# Fitting a minibinder to a basic protein surface

How can a small helical protein grip a surface crowded with lysine and arginine? Their charged tips can form salt bridges, their long stems offer nonpolar contact, and burying either takes a well-placed partner. This is the problem posed by a site on a DUF6883 domain-containing protein from Cyanophyceae.

Target sequence: MKLPNFQNAFIDIQKLRDYSLNQNHSRGKHKARLFAAILDLQSADADILEEIIRNAINQEEAILGMQDQYGQRYTVDFEITRNQNTAPVRTTWIIRPDEDFPRLTSCFIVRKR

Starting 72-residue binder: MEEEYLKAFEKLSDKEKKLVLEAILELEAQDSVSPEKKKFLIKVYGSEDNAYDFFDYYYDYVMEEYEKLLKQ

Predicted starting complex, target first:
């Protein structure tokens, strides 16, 4: 199954820029460092990452997650290839009870054991 | 490393684990959390950002522990 209503997905680009890709908060924040080191995606590239995510949810299947008082959760996993490097990425989503569209909640590179 | 996030969680009492899981899931779902929960996340992890890193690094584990909590 695809992410429900993925065409109307909400992605807070400021959250991508200020949290997911922001190494400046990150003495001890390894996620933004991985995006920069492996995929050359930095805070200035938040719009590029958003476009990549929107294309991925259009193409990839979603995995149904847990539902609780905050809504129904999903994950969409896919690979990003940039500058000859490839990394697996997980995006997490929620559809709130009073809404009908998914909101991006987190985006990170998946580490292998 | 990210192992310290898990160790901090594992040292918590059952009541504290419940509060951390509830606070992290609220923060993840709403991008905000009550002041009391915020203070506790900061006490355990040093910042909301570190608590968010725990969620992301240990996503499957955190979701599994939260599901156990909800079944009670």
């Amino acid at each position: 199954m695809k992410l429900p209503n993925f065409q109307n997905a909400f992605i807070d680009i400021q959250k991508l820029r200020d949290y997911s890709l922001n190494q400046n908060h990150s003495r001890g924040k390894h996620k933004a460092r991985l995006f920069a080191a492996i995929l050359d995606l930095q805070s200035a590239d938040a719009d590029i990452l958003e476009e990549i995510i929107r294309n991925a949810i259009n193409q990839e299947e979603a995995i149904l997650g847990m539902q609780d008082q905050y809504g129904q959760r999903y994950t969409v996993d896919f690979e990003i290839t940039r500058n000859q490097n490839t990394a697996p990425v997980r995006t997490t989503w929620i559809i709130r009870p009073d809404e009908d569209f998914p909101r991006l909640t987190s985006c990170f590179i998946v580490r292998k054991r | 490393m990210e192992e310290e996030y898990l160790k901090a969680f594992e040292k918590l009492s059952d009541k504290e684990k419940k509060l951390v899981l509830e606070a992290i899931l609220e923060l993840e779902a709403q991008d905000s959390v009550s002041p009391e929960k915020k203070k506790f996340l900061i006490k355990v992890y040093g910042s909301e950002d570190n608590a968010y890193d725990f969620f992301d690094y240990y996503y499957d584990y955190v979701m599994e522990e939260y599901e156990k909590l909800l079944k009670q």

All structures and outcomes here are computed, not measured. Each trial edits the reference, the best design so far. Residues belong to the binder unless marked as the target's.

## Trial 1

In helix 2, L27 has no steady partner. In helix 4, D56 touches target K31 and F108 and hydrogen-bonds to target S106, while M63 rests against target M66. True or false: L27I+D56E+M63T weakens predicted binding.

False; predicted binding improves, and this becomes the reference. The pose shifts, I27 meets target R27, and T63 keeps target M66. E56 hydrogen-bonds to target H30 and forms a salt bridge with target K31. Its longer reach may help, but no edit can be credited alone.

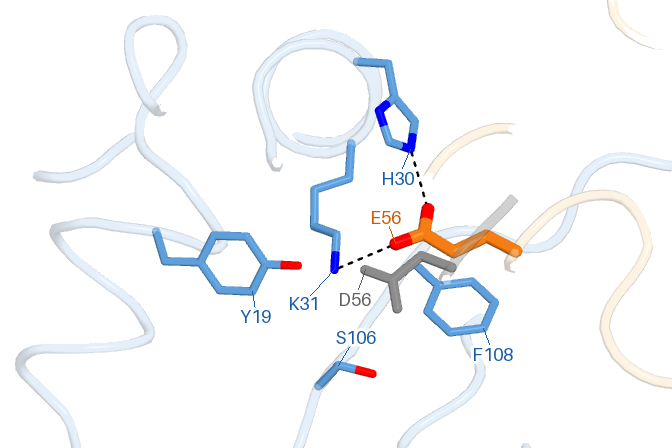
D56E near target H30, K31, S106 and F108, with the old side chain gray, the new one orange and target residues blue. These views use one predicted model apiece and draw its polar contacts as dashes; the text counts only contacts that most of the models share.

## Trial 2

E56 engages target H30, K31 and F108. Is E56D harmful or helpful?

Very harmful, the prediction suggests. No reliable pose emerges. Aspartate keeps the charge but is one methylene shorter, so reach probably matters in the shifted arrangement, although the starting design accommodates aspartate.

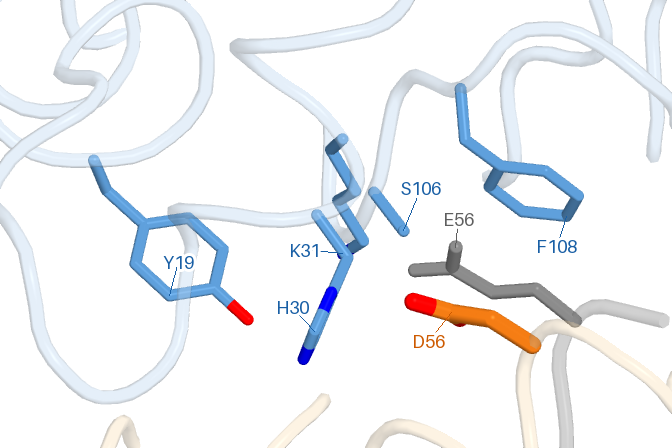
E56D near target H30, K31 and F108.

## Trial 3

E28 in helix 2 hydrogen-bonds to target T92 and S106. Loop residue D31 pairs with target K15 and R27, and D60 in helix 4 with target R90. Would E28D+D31S+D60N count as affinity-maturing?

No, predicted affinity erodes sharply. D28 switches to target R73, S31 touches target Y70, and N60 only grazes target R90. Removing acids from their basic partners is plausibly costly, though the shortened D28 may share the blame.

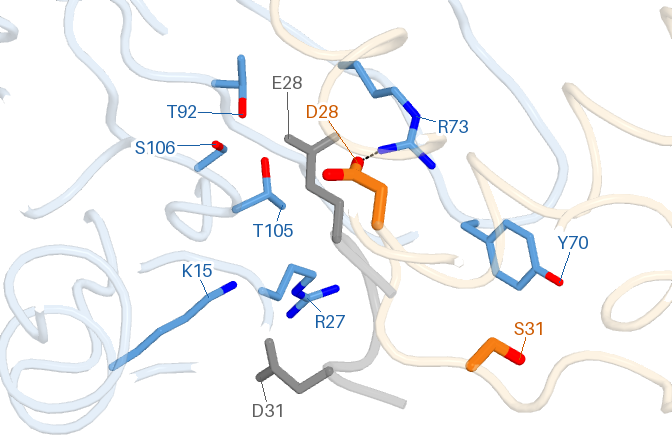
E28D and D31S near target K15, R27, Y70, R73, T92 and S106.

## Trial 4

E67, late in helix 4, leans against target M66. True or false: with E67D, the modelled binder holds the target less well.

False; it is predicted to bind about as well, and the reference stays. D67 hardly reaches the methionine, suggesting that this contact contributes little.

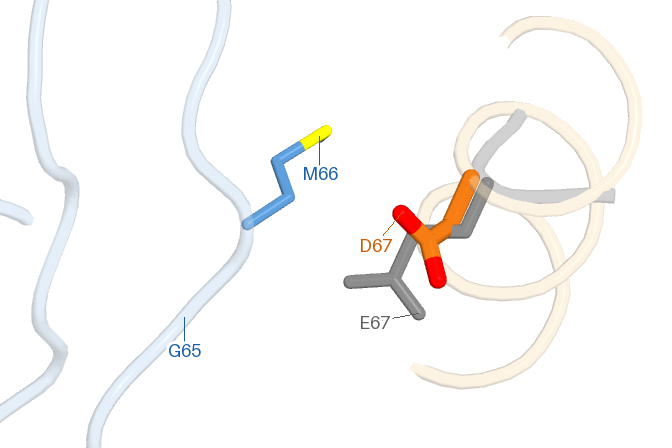
E67D near target G65 and M66.

## Trial 5

E28 hydrogen-bonds to target T92 and S106, while Y59 in helix 4 lies across target T75, R90, T92 and F108. Does E28D+Y59W hurt or help?

It hurts predicted binding badly. D28 again trades its hydrogen bonds for a salt bridge with target R73, and W59 loses target F108. A shorter acid and a bulkier ring could each fit the target's strands poorly.

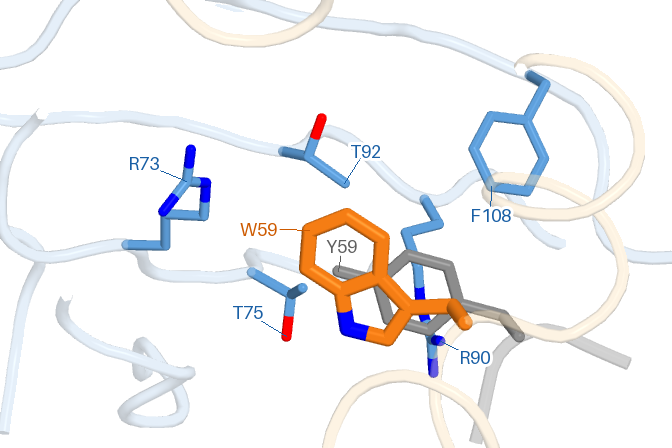
Y59W near target T75, R90, T92 and F108.

## Trial 6

In helix 4, D49 hydrogen-bonds to the backbone of target S26, K29 and H30. Y57 lies along target R111, K112 and R113, hydrogen-bonding to that lysine's backbone. Would D49E+Y57W mature affinity?

No, computed affinity drops steeply. E49 gains a salt bridge with target K29 but loses the backbone bonds, and W57 loses target K112. The new charge pair apparently cannot offset the disruption.

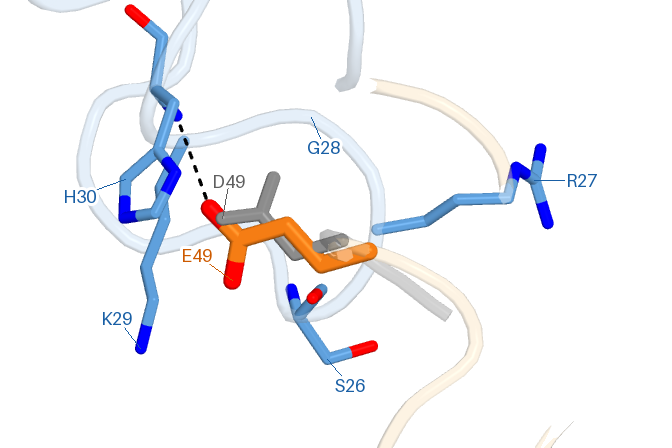
D49E near target S26, R27, K29 and H30.

## Trial 7

Y57 contacts target R111, K112 and R113. True or false: Y57W alone weakens modelled binding.

True, predicted binding is far weaker. W57 retains only target R111, and D49 loses its backbone bond to target S26. The larger ring probably fits this loop badly. It could account for the previous result by itself, leaving the effect of D49E unknown.

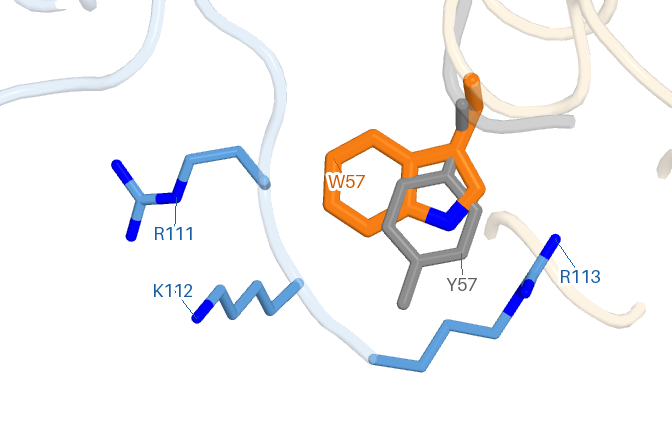
Y57W near target R111, K112 and R113.

## Trial 8

E28 bonds to target T92 and S106, and Y58 in helix 4 touches target R113. Is E28D+Y58N harmful or helpful?

Harmful, according to the prediction. D28 bonds to target R73 and T105 instead, while N58 finds no lasting partner. Every design carrying D28 has fallen behind, which hints that glutamate's length matters, though E28D is never tried alone.

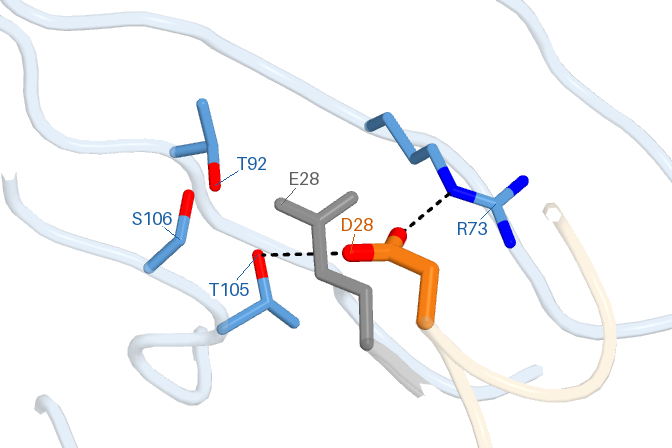
E28D near target R73, T92, T105 and S106.

## Trial 9

E56 bonds to target H30 and K31. Would E56K be an affinity-maturing edit?

No, predicted affinity collapses, with no dependable pose. Lysine would put positive charge beside target K31 and probably be repelled. Together with E56D, this suggests that both charge and length count.

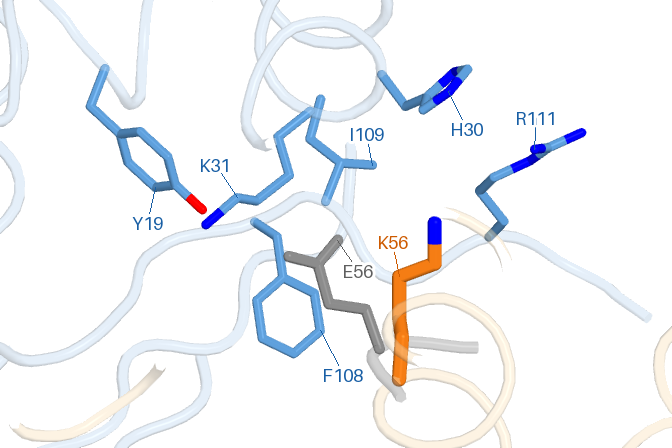
E56K near target H30, K31, F108 and R111.

## Trial 10

D49 hydrogen-bonds to target S26, K29 and H30, and Y58 touches target R113. True or false: D49L+Y58W lowers predicted affinity.

True, it is expected to bind less well. L49 still nestles against target R27, K29 and H30 but makes no hydrogen bonds, and W58 has no stable contact. Leucine's side chain cannot satisfy backbone polar groups, a likely cost, although either edit may be responsible.

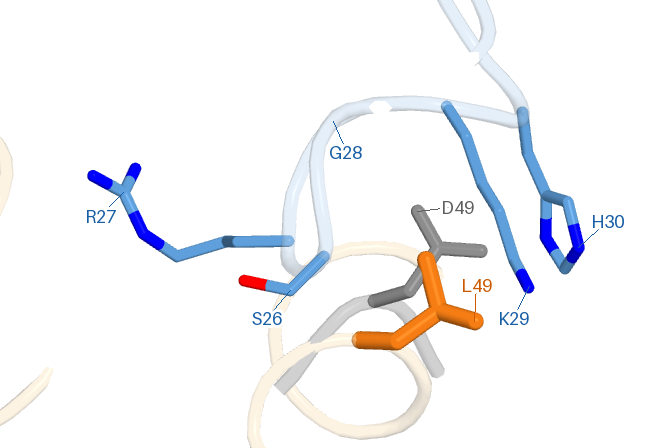
D49L near target S26, R27, K29 and H30.

## Trial 11

D53 in helix 4 touches target H30 and forms a salt bridge with target R111. Y57 lines the target's R111–R113 loop and hydrogen-bonds to its backbone. Is D53Q+Y57F harmful or helpful?

Helpful, the model suggests, and this becomes the reference. Q53 stays against target H30 and F57 against the loop, but the salt bridge and hydrogen bond disappear. Perhaps those bonds scarcely repay the cost of shedding water, and the ring's fit matters more. The edits' separate contributions are unknown.

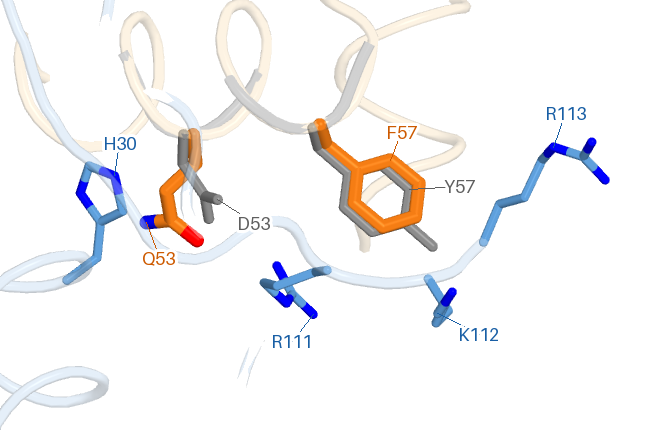
D53Q and Y57F near target H30, R111, K112 and R113.

## Trial 12

E26 in helix 2 hydrogen-bonds to target Y70, and F57 lies along target R111, K112 and R113. Would E26K+F57V mature affinity?

No, modelled affinity falls drastically, and no trustworthy pose is found. Lysine brings positive charge to a basic site, while valine offers little surface for the loop's long side chains. Either could be decisive.

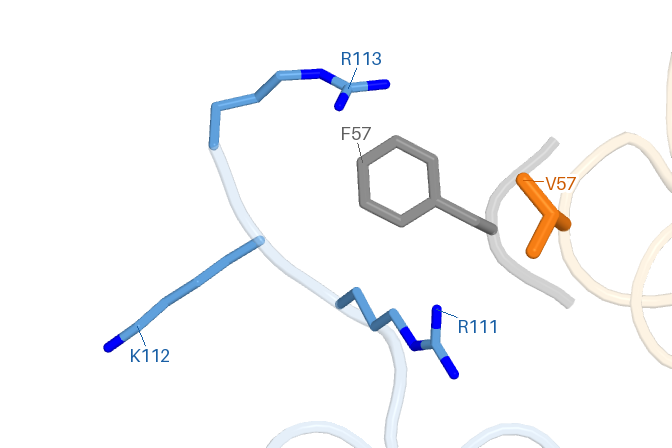
F57V near target R111, K112 and R113.

## Trial 13

Q30, at the end of helix 2, rests against target Y70. True or false: Q30N weakens predicted binding.

False; predicted binding strengthens, making this the reference. N30 keeps the tyrosine contact, and E28 regains a hydrogen bond to target T92 that the previous reference lacks. The shorter amide may let the helix end settle more snugly.

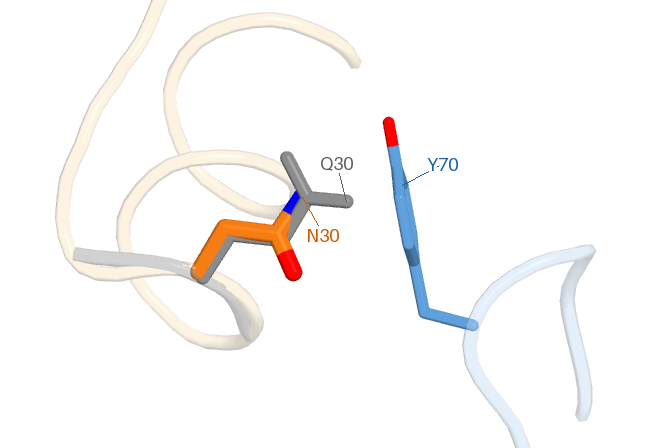
Q30N near target Y70.

## Trial 14

Y45 in helix 3 makes no consistent contact with the target. Does Y45F hurt or help?

Neither, judging by the prediction, so the reference stands. F45 also stays clear of the target, and the hydroxyl seems dispensable.

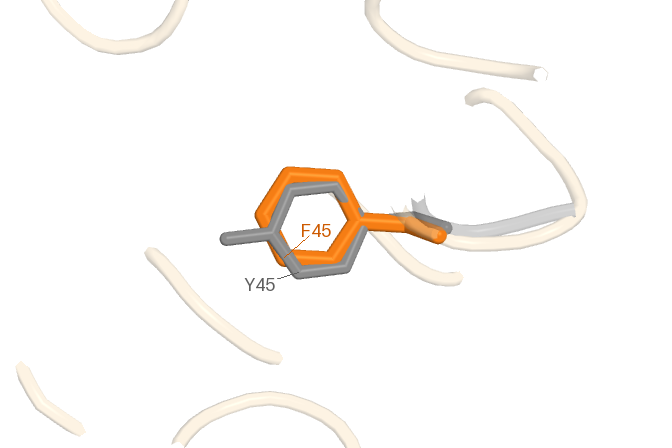
Y45F, with no target residue close enough to draw.

## Trial 15

In helix 4, Y52 touches target R27, while Y58 and V62 have no steady target partner in this reference. Would Y52M+Y58F+V62L count as affinity-maturing?

No, predicted affinity stays roughly flat, and the edits are not kept. M52 only brushes target Y19, R27 and H30, F58 meets target R113, and L62 remains unengaged. Q53 gains a hydrogen bond to target R111, while E26 and E28 lose theirs to target Y70 and T92. Gains and losses may cancel.

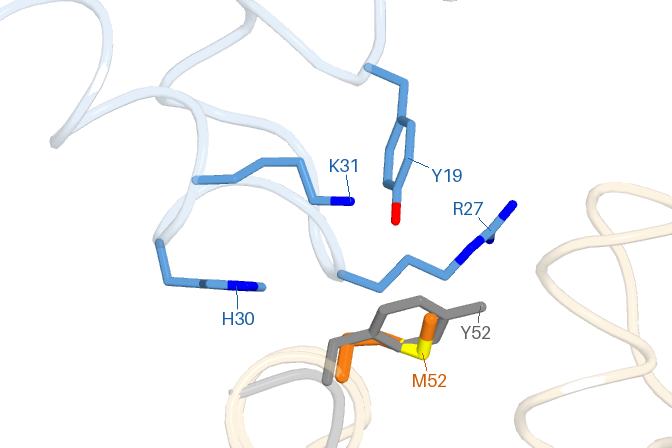
Y52M near target Y19, R27 and H30.

## Trial 16

E4 in helix 1, K37 in helix 3 and V62 in helix 4 all lack lasting target contacts. True or false: E4K+K37Y+V62L weakens modelled binding.

True, predicted binding is much poorer. None of the new residues engages the target, and the hydrogen bonds lost at E26 and E28 also vanish harmlessly in trial 15, so the contacts do not explain the drop. Added positive charge or a disturbed fold might.

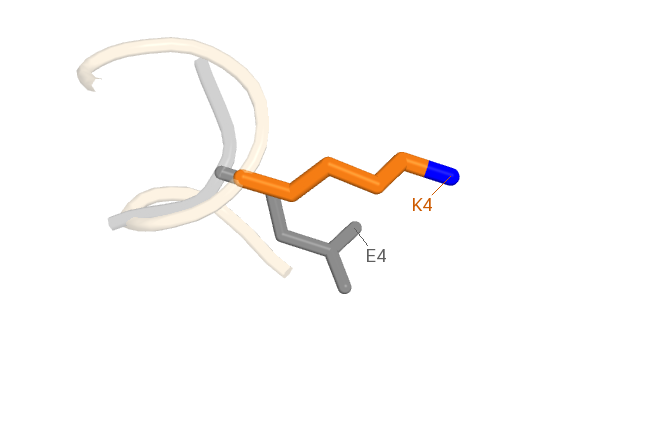
E4K, with no target residue close enough to draw.

## What this target wants

The best design comes from trial 13 and carries L27I+Q30N+D53Q+D56E+Y57F+M63T. It is predicted to bind far better than the start, with a confidently modelled interface.

Its sequence is: MEEEYLKAFEKLSDKEKKLVLEAILEIEANDSVSPEKKKFLIKVYGSEDNAYQFFEFYYDYVTEEYEKLLKQ

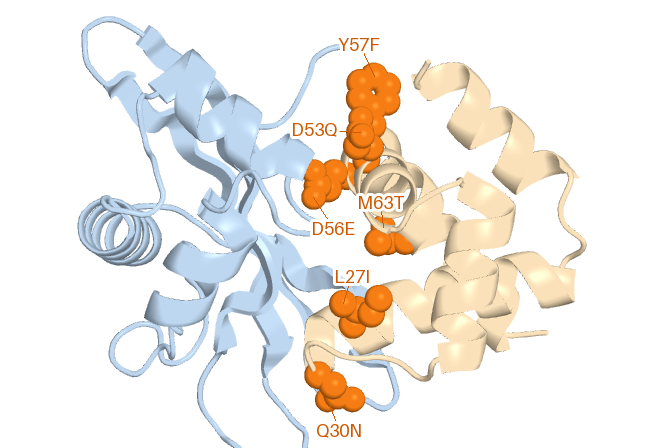
The final complex, with the target pale blue, the binder pale orange and side chains that differ from the start as orange spheres.

The predictions favor an interface carried by helices 2 and 4, with acids of the right reach. The clearest case is E56, spanning target H30 and K31. Combined edits give weaker support to E28 at target T92 and S106, D49 at the backbone around target K29, and D31 and D60 at target K15 and R90.

They also favor a single aromatic ring at position 57, along target R111–R113, with phenylalanine in the best design. Y59 sits against the target's strands, while E26 and the short amide N30 meet target Y70. Position 53 can forgo its charge, and positions 45 and 67 tolerate conservative edits.

The predictions argue against aspartate or lysine at 56 and tryptophan at 57. Less firmly, they discourage shortening E28, enlarging Y59, shrinking F57, making position 49 nonpolar or adding positive charge.